# Antibody mutations against a guanylate kinase

The target is guanylate kinase from Mycoplasmatota.

Target sequence: MLVLIGPSASGKTEIAKILIRDFGMKKLVTYTTRPARPGEQDGIDYHFVTVDEFKALDEAEEFVETTFYNGNYYGSRKRDVDMNKVVVLDPSGLNRLCALFGDSIVTVLLETAAETRIARMRMRGDREEDIARRISGDEAVFAPANMRRIDLVVQNNAADLKQLAADIHRFYCERMKKT

Starting antibody Fv, with heavy (HC) and light (LC) chains each numbered sequentially: VH: DVQLQESGPSLVKPSQTLSLTCSVTGDPSIIANLSWIRKFPGNRLEYMGYVNYEDGTNYNPSLKSRISITRDTSKNQYYLDLNSVTTEDTATYYCANYYFDYWGQGTLVTVSA VL: DIVLTQSPATLSVTPGNSVSLSCRASQSIKDALHWYQQKSHESPRLLIKYAKTLQSGIPSRFSGSGSGTDFTLSINSVETEDFGMYFCQQDYSYRKTFGGGTKLEIK

Folding the sequences together gives this model.
């Protein structure tokens, strides 16, 4: 499975979308206890489950990690981890996947200059105090000591996300041939 | 450099809520996710849970629904609430970052009638 | 939950001698095992990550070994500052757990 990691506004989400859309990869779909919103589909946007179903899976240790946010539980299931899937994670999730699945996890760090990320957040209309907090918090979260293994570092300072996605996919396919 | 400091009451009565604060000073950007750990008499350590930089939480199921971990980034403070305490909740309480390489000094909380 | 069993509970040693502390997991945790020192009236200090990786600022007389279920912390030529409690901790599960500790004391 391919794990994309990087700070806010690094382009990781857009690259994941390109990998799914153009390179035939699949999304690792999260389980949630949140009710589906209009237009959301079970098994595509989320696996929508009850609190009792979620807790039963959690008690059976079926999840990689779980979080509780805004009144709802979220978790990715261990059995859903697959060769042809991509996920965007933080360092805690990356480290847990590496511990559970070893070399079948390929990790790619997206690096983008802080100035470029600030500019992208400003273009989105983010408040300056929120931008400063996010940059500072991302520095702590994505410190090299917090990530167990990075297999490839990619510079994303340019607008050619399709080429970056192609390069990442090529690296991933080459790495998976050795497993 | 970063420093973590726990504060709150040293004595709590059974059935009450234990409420502690972790204050982060120095460079608070080093603390993205904050965990709470407690050490019981007899040196047993228990991981209690964390709050992450997106306000997501993960709690040790042994604490059931008694635990709440929250944060206020404007004050660089993190909060532990443990409700319906018993004498078995007597422990030294620590805050630490997610990977436990930065720890507070700890605060002893005694639960006693 | 993953139980970590540390042995011995107490280890008495004369400074200058070498010691080994054991941590055994109830199931395989691969290399997701970390070692901490806690001296009297101090907070825990991380010594070793991922069974074998010595942390910055930790003396080279400390080393870790093992994988799967059996792990060892070794201290070559114990110094007087090394006396205190030693804990192992796993994060193979998100339900992180600690061992019961080993007290290292002067003989």
């Amino acid at each position: 499975m391919l794990v994309l990691i990087g700070p806010s506004a690094s382009g990781k989400t857009e690259i994941a979308k390109i990998l799914i859309r153009d390179f035939g990869m699949k999304k690792l779909v999260t389980y949630t206890t949140r009710p589906a919103r209009p237009g959301e589909q079970d098994g595509i946007d989320y696996h929508f489950v009850t609190v009792d179903e979620f807790k039963a899976l959690d008690e059976a240790e079926e999840f990689v990690e779980t979080t509780f946010y805004n009144g709802n539980y979220y978790g990715s299931r261990k059995r859903d981890v697959d060769m042809n899937k991509v996920v965007v994670l933080d360092p805690s999730g990356l480290n847990r996947l590496c511990a559970l699945f070893g070399d079948s996890i390929v990790t790619v760090l997206l690096e983008t200059a802080a100035e470029t990320r600030i500019a992208r957040m400003r273009m989105r209309g983010d408040r300056e105090e929120d931008i400063a907090r996010r940059i500072s918090g991302d520095e702590a979260v994505f410190a090299p000591a917090n990530m167990r293994r990075i297999d490839l570092v990619v510079q994303n300072n340019a607008a050619d996300l399709k080429q970056l996605a192609a390069d990442i996919h090529r690296f991933y396919c080459e790495r998976m041939k050795k497993t | 450099d970063v420093q973590l400091q726990e504060s709150g009451p040293s004595l709590v009565k059974p059935s009450q809520t234990l409420s502690l604060t972790c204050s982060v000073t120095g460079d608070p950007s080093i603390i993205a996710n904050l965990s709470w750990i407690r050490k019981f008499p007899g040196n047993r350590l228990e991981y209690m849970g964390y709050v992450n930089y997106e306000d997501g939480t993960n709690y040790n199921p042994s604490l059931k629904s008694r635990i709440s971990i929250t944060r206020d980034t404007s004050k660089n403070q993190y909060y532990l609430d443990l409700n319906s305490v018993t004498t078995e909740d007597t422990a030294t309480y620590y805050c630490a970052n997610y990977y436990f390489d930065y720890w507070g000094q700890g605060t002893l909380v005694t639960v006693s009638a | 939950d993953i139980v970590l069993t540390q042995s011995p509970a107490t280890l008495s040693v004369t400074p200058g001698n070498s010691v080994s502390l054991s941590c055994r997991a109830s199931q395989s945790i691969k290399d997701a095992l970390h070692w901490y020192q806690q001296k009297s009236h101090e907070s825990p200090r991380l010594l070793i990550k991922y069974a074998k990786t010595l942390q910055s600022g930790i003396p080279s007389r400390f080393s870790g070994s093992g994988s799967g279920t059996d792990f060892t912390l070794s201290i070559n030529s114990v110094e007087t500052e090394d006396f205190g409690m030693y804990f192992c901790q796993q994060d193979y599960s998100y339900r992180k757990t600690f061992g019961g500790g080993t007290k290292l004391e002067i003989k």

All structures and binding effects here are computed estimates that no experiment has tested.

## The HC CDR3 loop

Does HC Y98R make this antibody a better binder?

Prediction: No, it is about the same. HC Y98 hydrogen-bonds to target E65 and rests against S92, whereas arginine keeps only the S92 contact. Despite its positive charge, it forms no salt bridge with E65. The starting design stays in place.

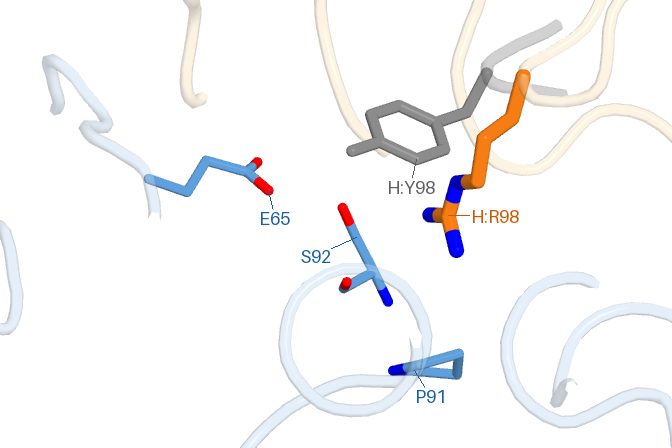
HC Y98R near target E65, P91 and S92, with the old side chain gray, the new one orange and target residues blue. Throughout, dashed lines are the polar contacts of just the one model drawn; the discussion ignores those that don't recur across predictions.

Following HC Y99N, how does binding compare with the best design so far?

Prediction: It is far better, and this mutant takes the lead. Tyrosine hydrogen-bonds to target N95 and the N146 backbone, while asparagine bonds to the A145 backbone and to N146. HC Y98 picks up the bond to N95, and LC S93 loses a backbone bond to target R96. A compact amide, able to donate and accept hydrogen bonds, probably fits this polar patch better.

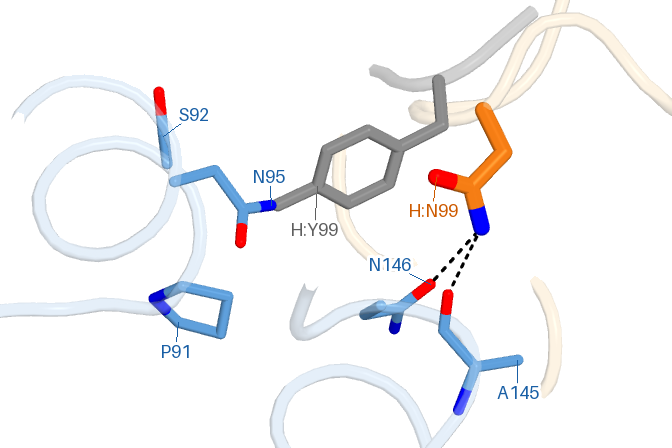
HC Y99N beside target P91, S92, N95, A145 and N146.

## HC CDR2 and the LC loops

Do HC G56M and LC Y94D together strengthen binding?

Prediction: No, binding is far weaker. HC G56 only brushes target T67, F68 and Y69, while LC Y94 hydrogen-bonds to target D58 and lies against E65 and R96. The mutant has no reliable modeled placement. Aspartate may be repelled by D58 and E65, or methionine may crowd the loop. Neither is kept.

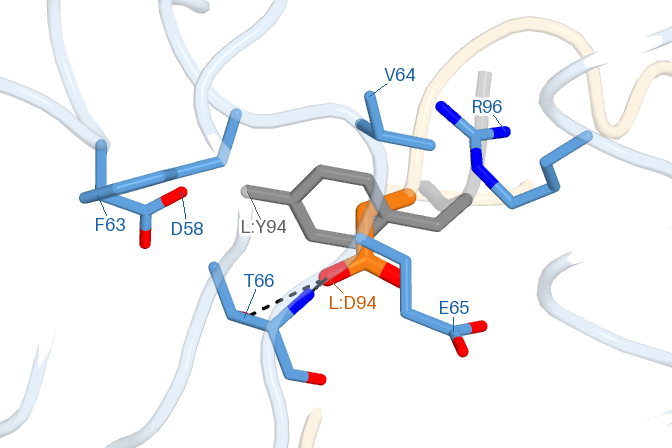
LC Y94D with target D58, F63, V64, E65, T66 and R96.

Before LC D31P and LC Y50D go on an order sheet, does the pair hurt binding?

Prediction: Yes, severely, so both are dropped. LC D31 forms a salt bridge with target R148, and LC Y50 packs against the same arginine. Removing that charge and ring leaves the docking uncertain. The new aspartate apparently cannot compensate, though the blame cannot be divided between the mutations.

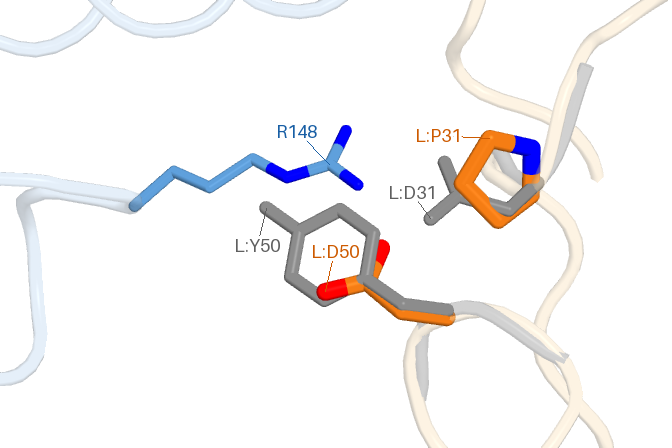
LC D31P and Y50D near target R148, overlaid on the earlier design's pose.

## HC CDR1 and its neighbors

Does HC I30T make a better binder?

Prediction: No, a much worse one. Isoleucine merely grazes A140 on a target helix, yet with threonine no dependable complex emerges. So light a contact does not explain the loss. The larger nonpolar side chain may help shape the loop, and it stays.

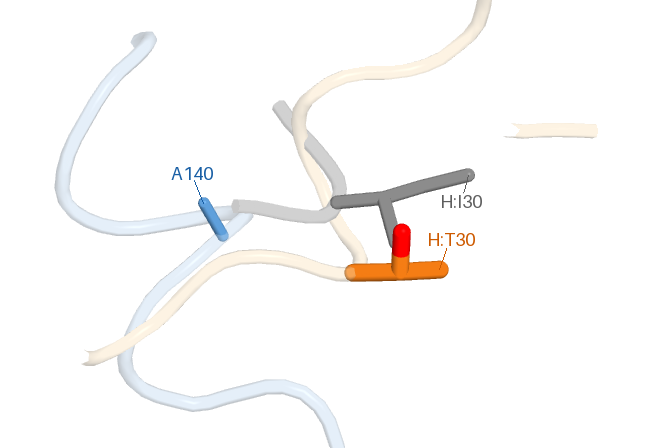
HC I30T next to target A140.

With HC D55V, how does the mutant compare with the best design so far?

Prediction: It binds worse and is set aside. Both side chains make only glancing contact with target F68 and Y69, but HC Y53 loses its packing against target D90. Aspartate often stabilizes tight turns, so a branched replacement may disturb the loop.

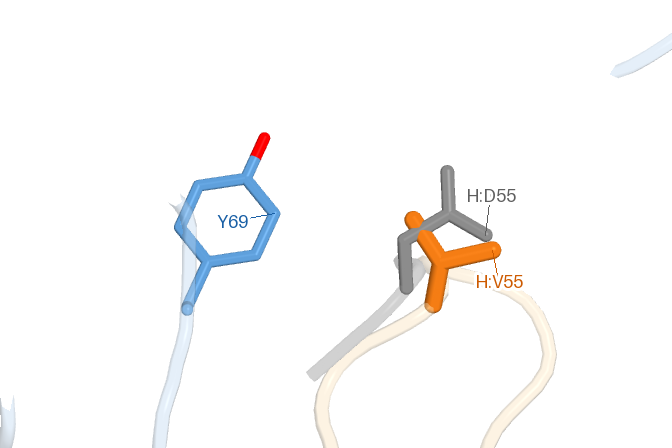
HC D55V near target Y69.

Does combining HC N58K with HC Y98E strengthen binding?

Prediction: No, it weakens binding greatly. HC N58 hydrogen-bonds to the side chain and backbone of target T66. HC Y98 packs against S92 and N146 and bonds to N95. With charged residues at both positions, the antibody cannot be placed with confidence. Either change could be responsible, and neither is retained.

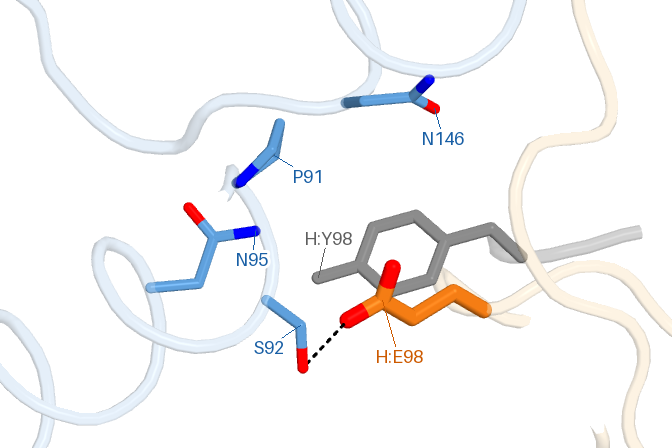
HC Y98E among target P91, S92, N95 and N146.

## Along HC CDR2

Would ordering HC Y53F with HC T57D mean a loss of binding?

Prediction: Yes, a large one, so both are discarded. HC Y53 lies against target D90 and V141, and HC T57 pairs backbone to backbone with F68 in a target strand. The mutant's contacts cannot be modeled reliably. Losing the tyrosine hydroxyl may matter, as may placing a charge beside that strand.

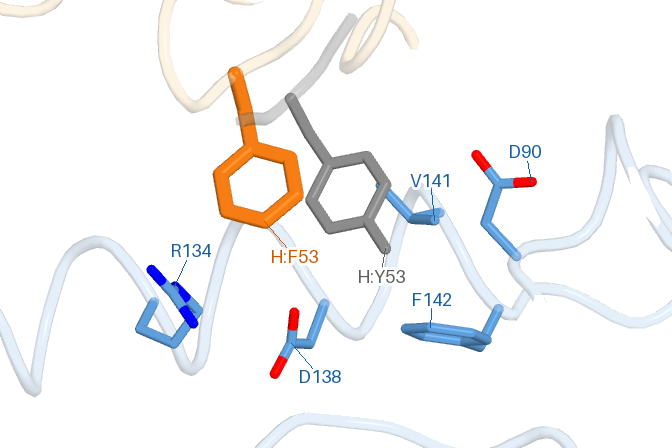
HC Y53F with target D90, R134, D138, V141 and F142, overlaid on the earlier design's pose.

Does HC T57Y improve the binder?

Prediction: No, it makes it worse. The backbone bond to target F68 survives, and the new ring adds packing against F68. These contacts do not account for the decline. Threonine, which favors extended backbones, may simply suit this strand pairing better, and it remains.

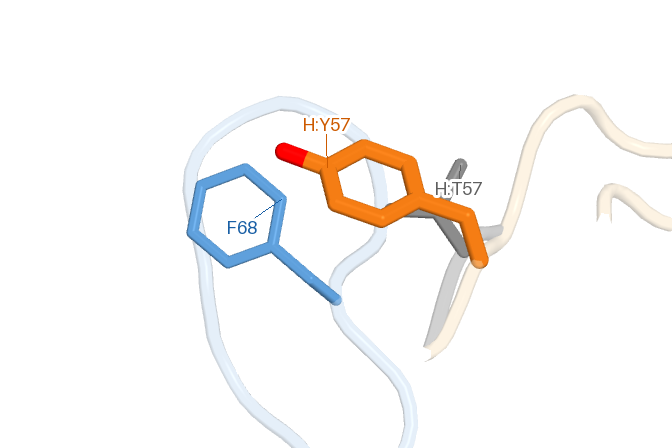
HC T57Y beside target F68.

After HC Y50L and HC N52G, how does binding compare with the best design so far?

Prediction: It is far worse, and the pair is dropped. HC Y50 hydrogen-bonds to target E65, while HC N52 sits at the edge of T67 and D90. The mutant finds no convincing binding position. Leucine cannot make that bond and glycine may loosen the loop, but their effects are not separated.

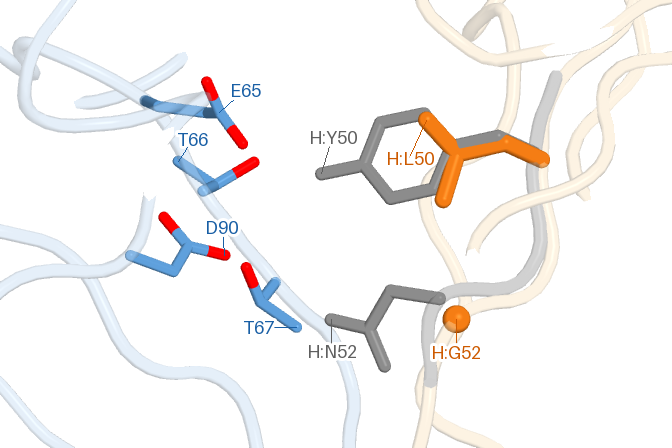
HC Y50L and N52G near target E65, T66, T67 and D90, overlaid on the earlier design's pose.

Does HC D55I strengthen binding?

Prediction: No, binding gets weaker, so aspartate stays. Isoleucine turns a faint contact with target Y69 into real packing. HC A32 also reaches target A140, and LC S93 regains its backbone bond to R96. As with valine, however, HC Y53 leaves target D90, suggesting that loop arrangement matters more than added hydrophobic contact.

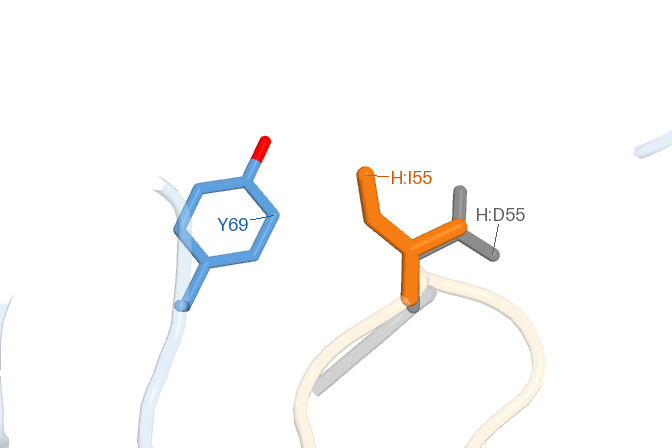
HC D55I near target Y69.

## HC CDR1 and CDR3 at the target helices

Before HC A32F is ordered, does it hurt binding?

Prediction: No, it helps greatly, and the mutant becomes the best design so far. Alanine packs only against target V141, whereas phenylalanine also reaches P91, S92 and N146. The ring probably fills spare room between the helices, outweighing the hydrogen bond that HC Y50 loses to target E65.

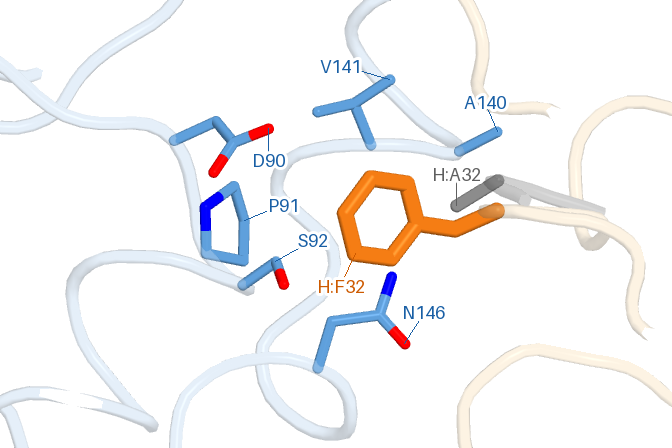
HC A32F among target D90, P91, S92, A140, V141 and N146.

Does HC N99D make a better binder?

Prediction: No, a worse one, and asparagine is kept. The hydrogen bonds to the target A145 backbone and N146 vanish, leaving a slight touch on A145. Aspartate has a similar shape but lacks the amide donor, which likely explains this. HC S29 gains packing on target A140, but HC Y98 loses N146, and HC E54 approaches the like-charged target D90.

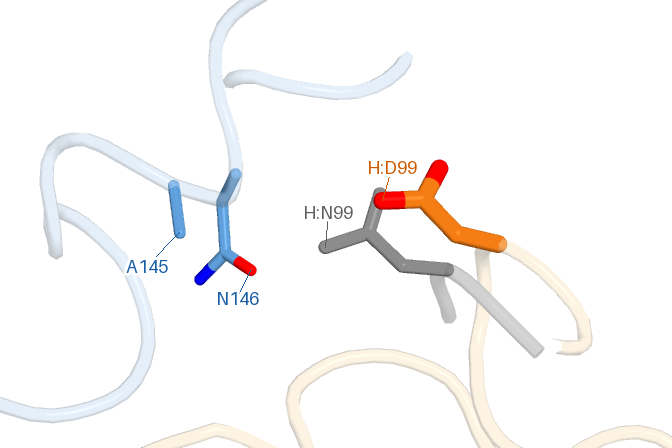
HC N99D beside target A145 and N146.

Following HC P28S and HC N33H, how does the mutant compare with the best design so far?

Prediction: It binds better, and both mutations are carried forward. Proline has no steady target contact, while serine skims target A140. Histidine, like asparagine, only brushes target S92, and HC F32 loses its packing on N146. These contacts do not explain the gain. The loop may settle more comfortably, but neither mutation can be credited alone.

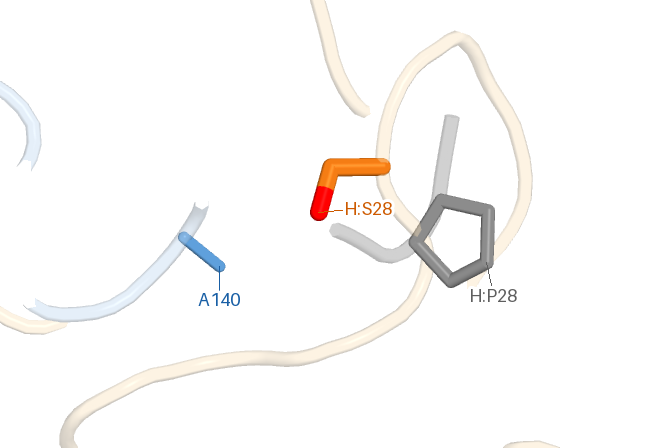
HC P28S near target A140.

Does HC Y98M strengthen binding?

Prediction: No, it weakens it, so tyrosine stays. Methionine still packs against target S92 and N146 but loses the hydrogen bond to N95. HC F32 shifts from target D90 and P91 toward A140 and N146, HC I30 leaves G137, and HC Y50 regains its bond to E65. Arginine was tolerated before HC Y98 bonded to N95, so tyrosine's value may depend on that bond.

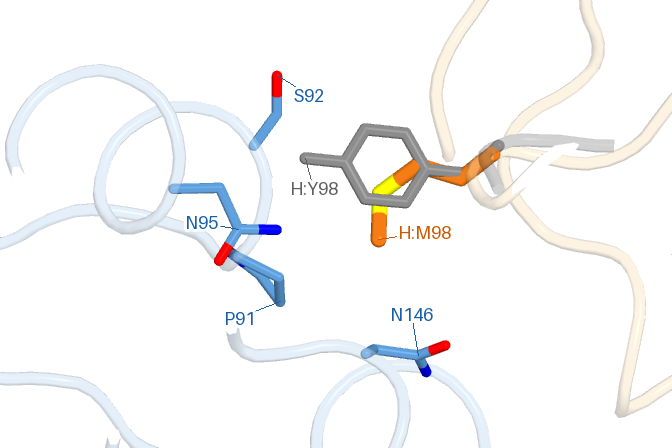
HC Y98M with target P91, S92, N95 and N146.

## What this target wants

The best design overall carries HC P28S, A32F, N33H and Y99N. It has a confidently modeled interface and is predicted to bind far better than the starting antibody.

Final sequence: VH: DVQLQESGPSLVKPSQTLSLTCSVTGDSSIIFHLSWIRKFPGNRLEYMGYVNYEDGTNYNPSLKSRISITRDTSKNQYYLDLNSVTTEDTATYYCANYNFDYWGQGTLVTVSA VL: DIVLTQSPATLSVTPGNSVSLSCRASQSIKDALHWYQQKSHESPRLLIKYAKTLQSGIPSRFSGSGSGTDFTLSINSVETEDFGMYFCQQDYSYRKTFGGGTKLEIK

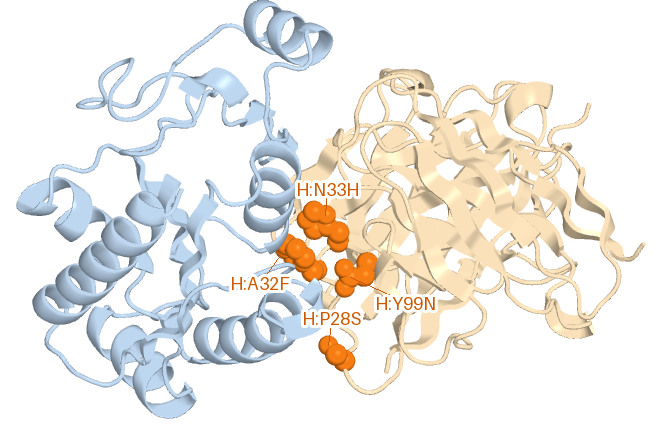
The final complex, with the target pale blue, the antibody pale orange and side chains that differ from the start shown as orange spheres.

At the target helices, the predictions favor an aromatic ring at HC 32 against D90, P91, S92 and V141, and a neutral amide at HC 99 for A145 and N146. They also favor isoleucine at HC 30 against S136, G137 and A140, and tyrosine at HC 98 for N95. HC S28 and H33 are supported only as a pair.

Along the target strand and adjoining loop, HC T57 bonds to F68, HC N58 to T66 and HC Y50 to T67, while HC Y53 packs against V141 nearby. LC Y94 supplies a ring and hydroxyl for the patch around target D58, and LC D31 and Y50 offer a negative charge and a ring to R148. Apart from HC T57, these were changed only in pairs, so their individual importance is uncertain.

The predictions argue against branched hydrophobic residues at HC 55, tyrosine at HC 57, threonine at HC 30, methionine at HC 98 and aspartate at HC 99. Extra packing alone is not enough: they favor side chains that fit while preserving the surrounding loops.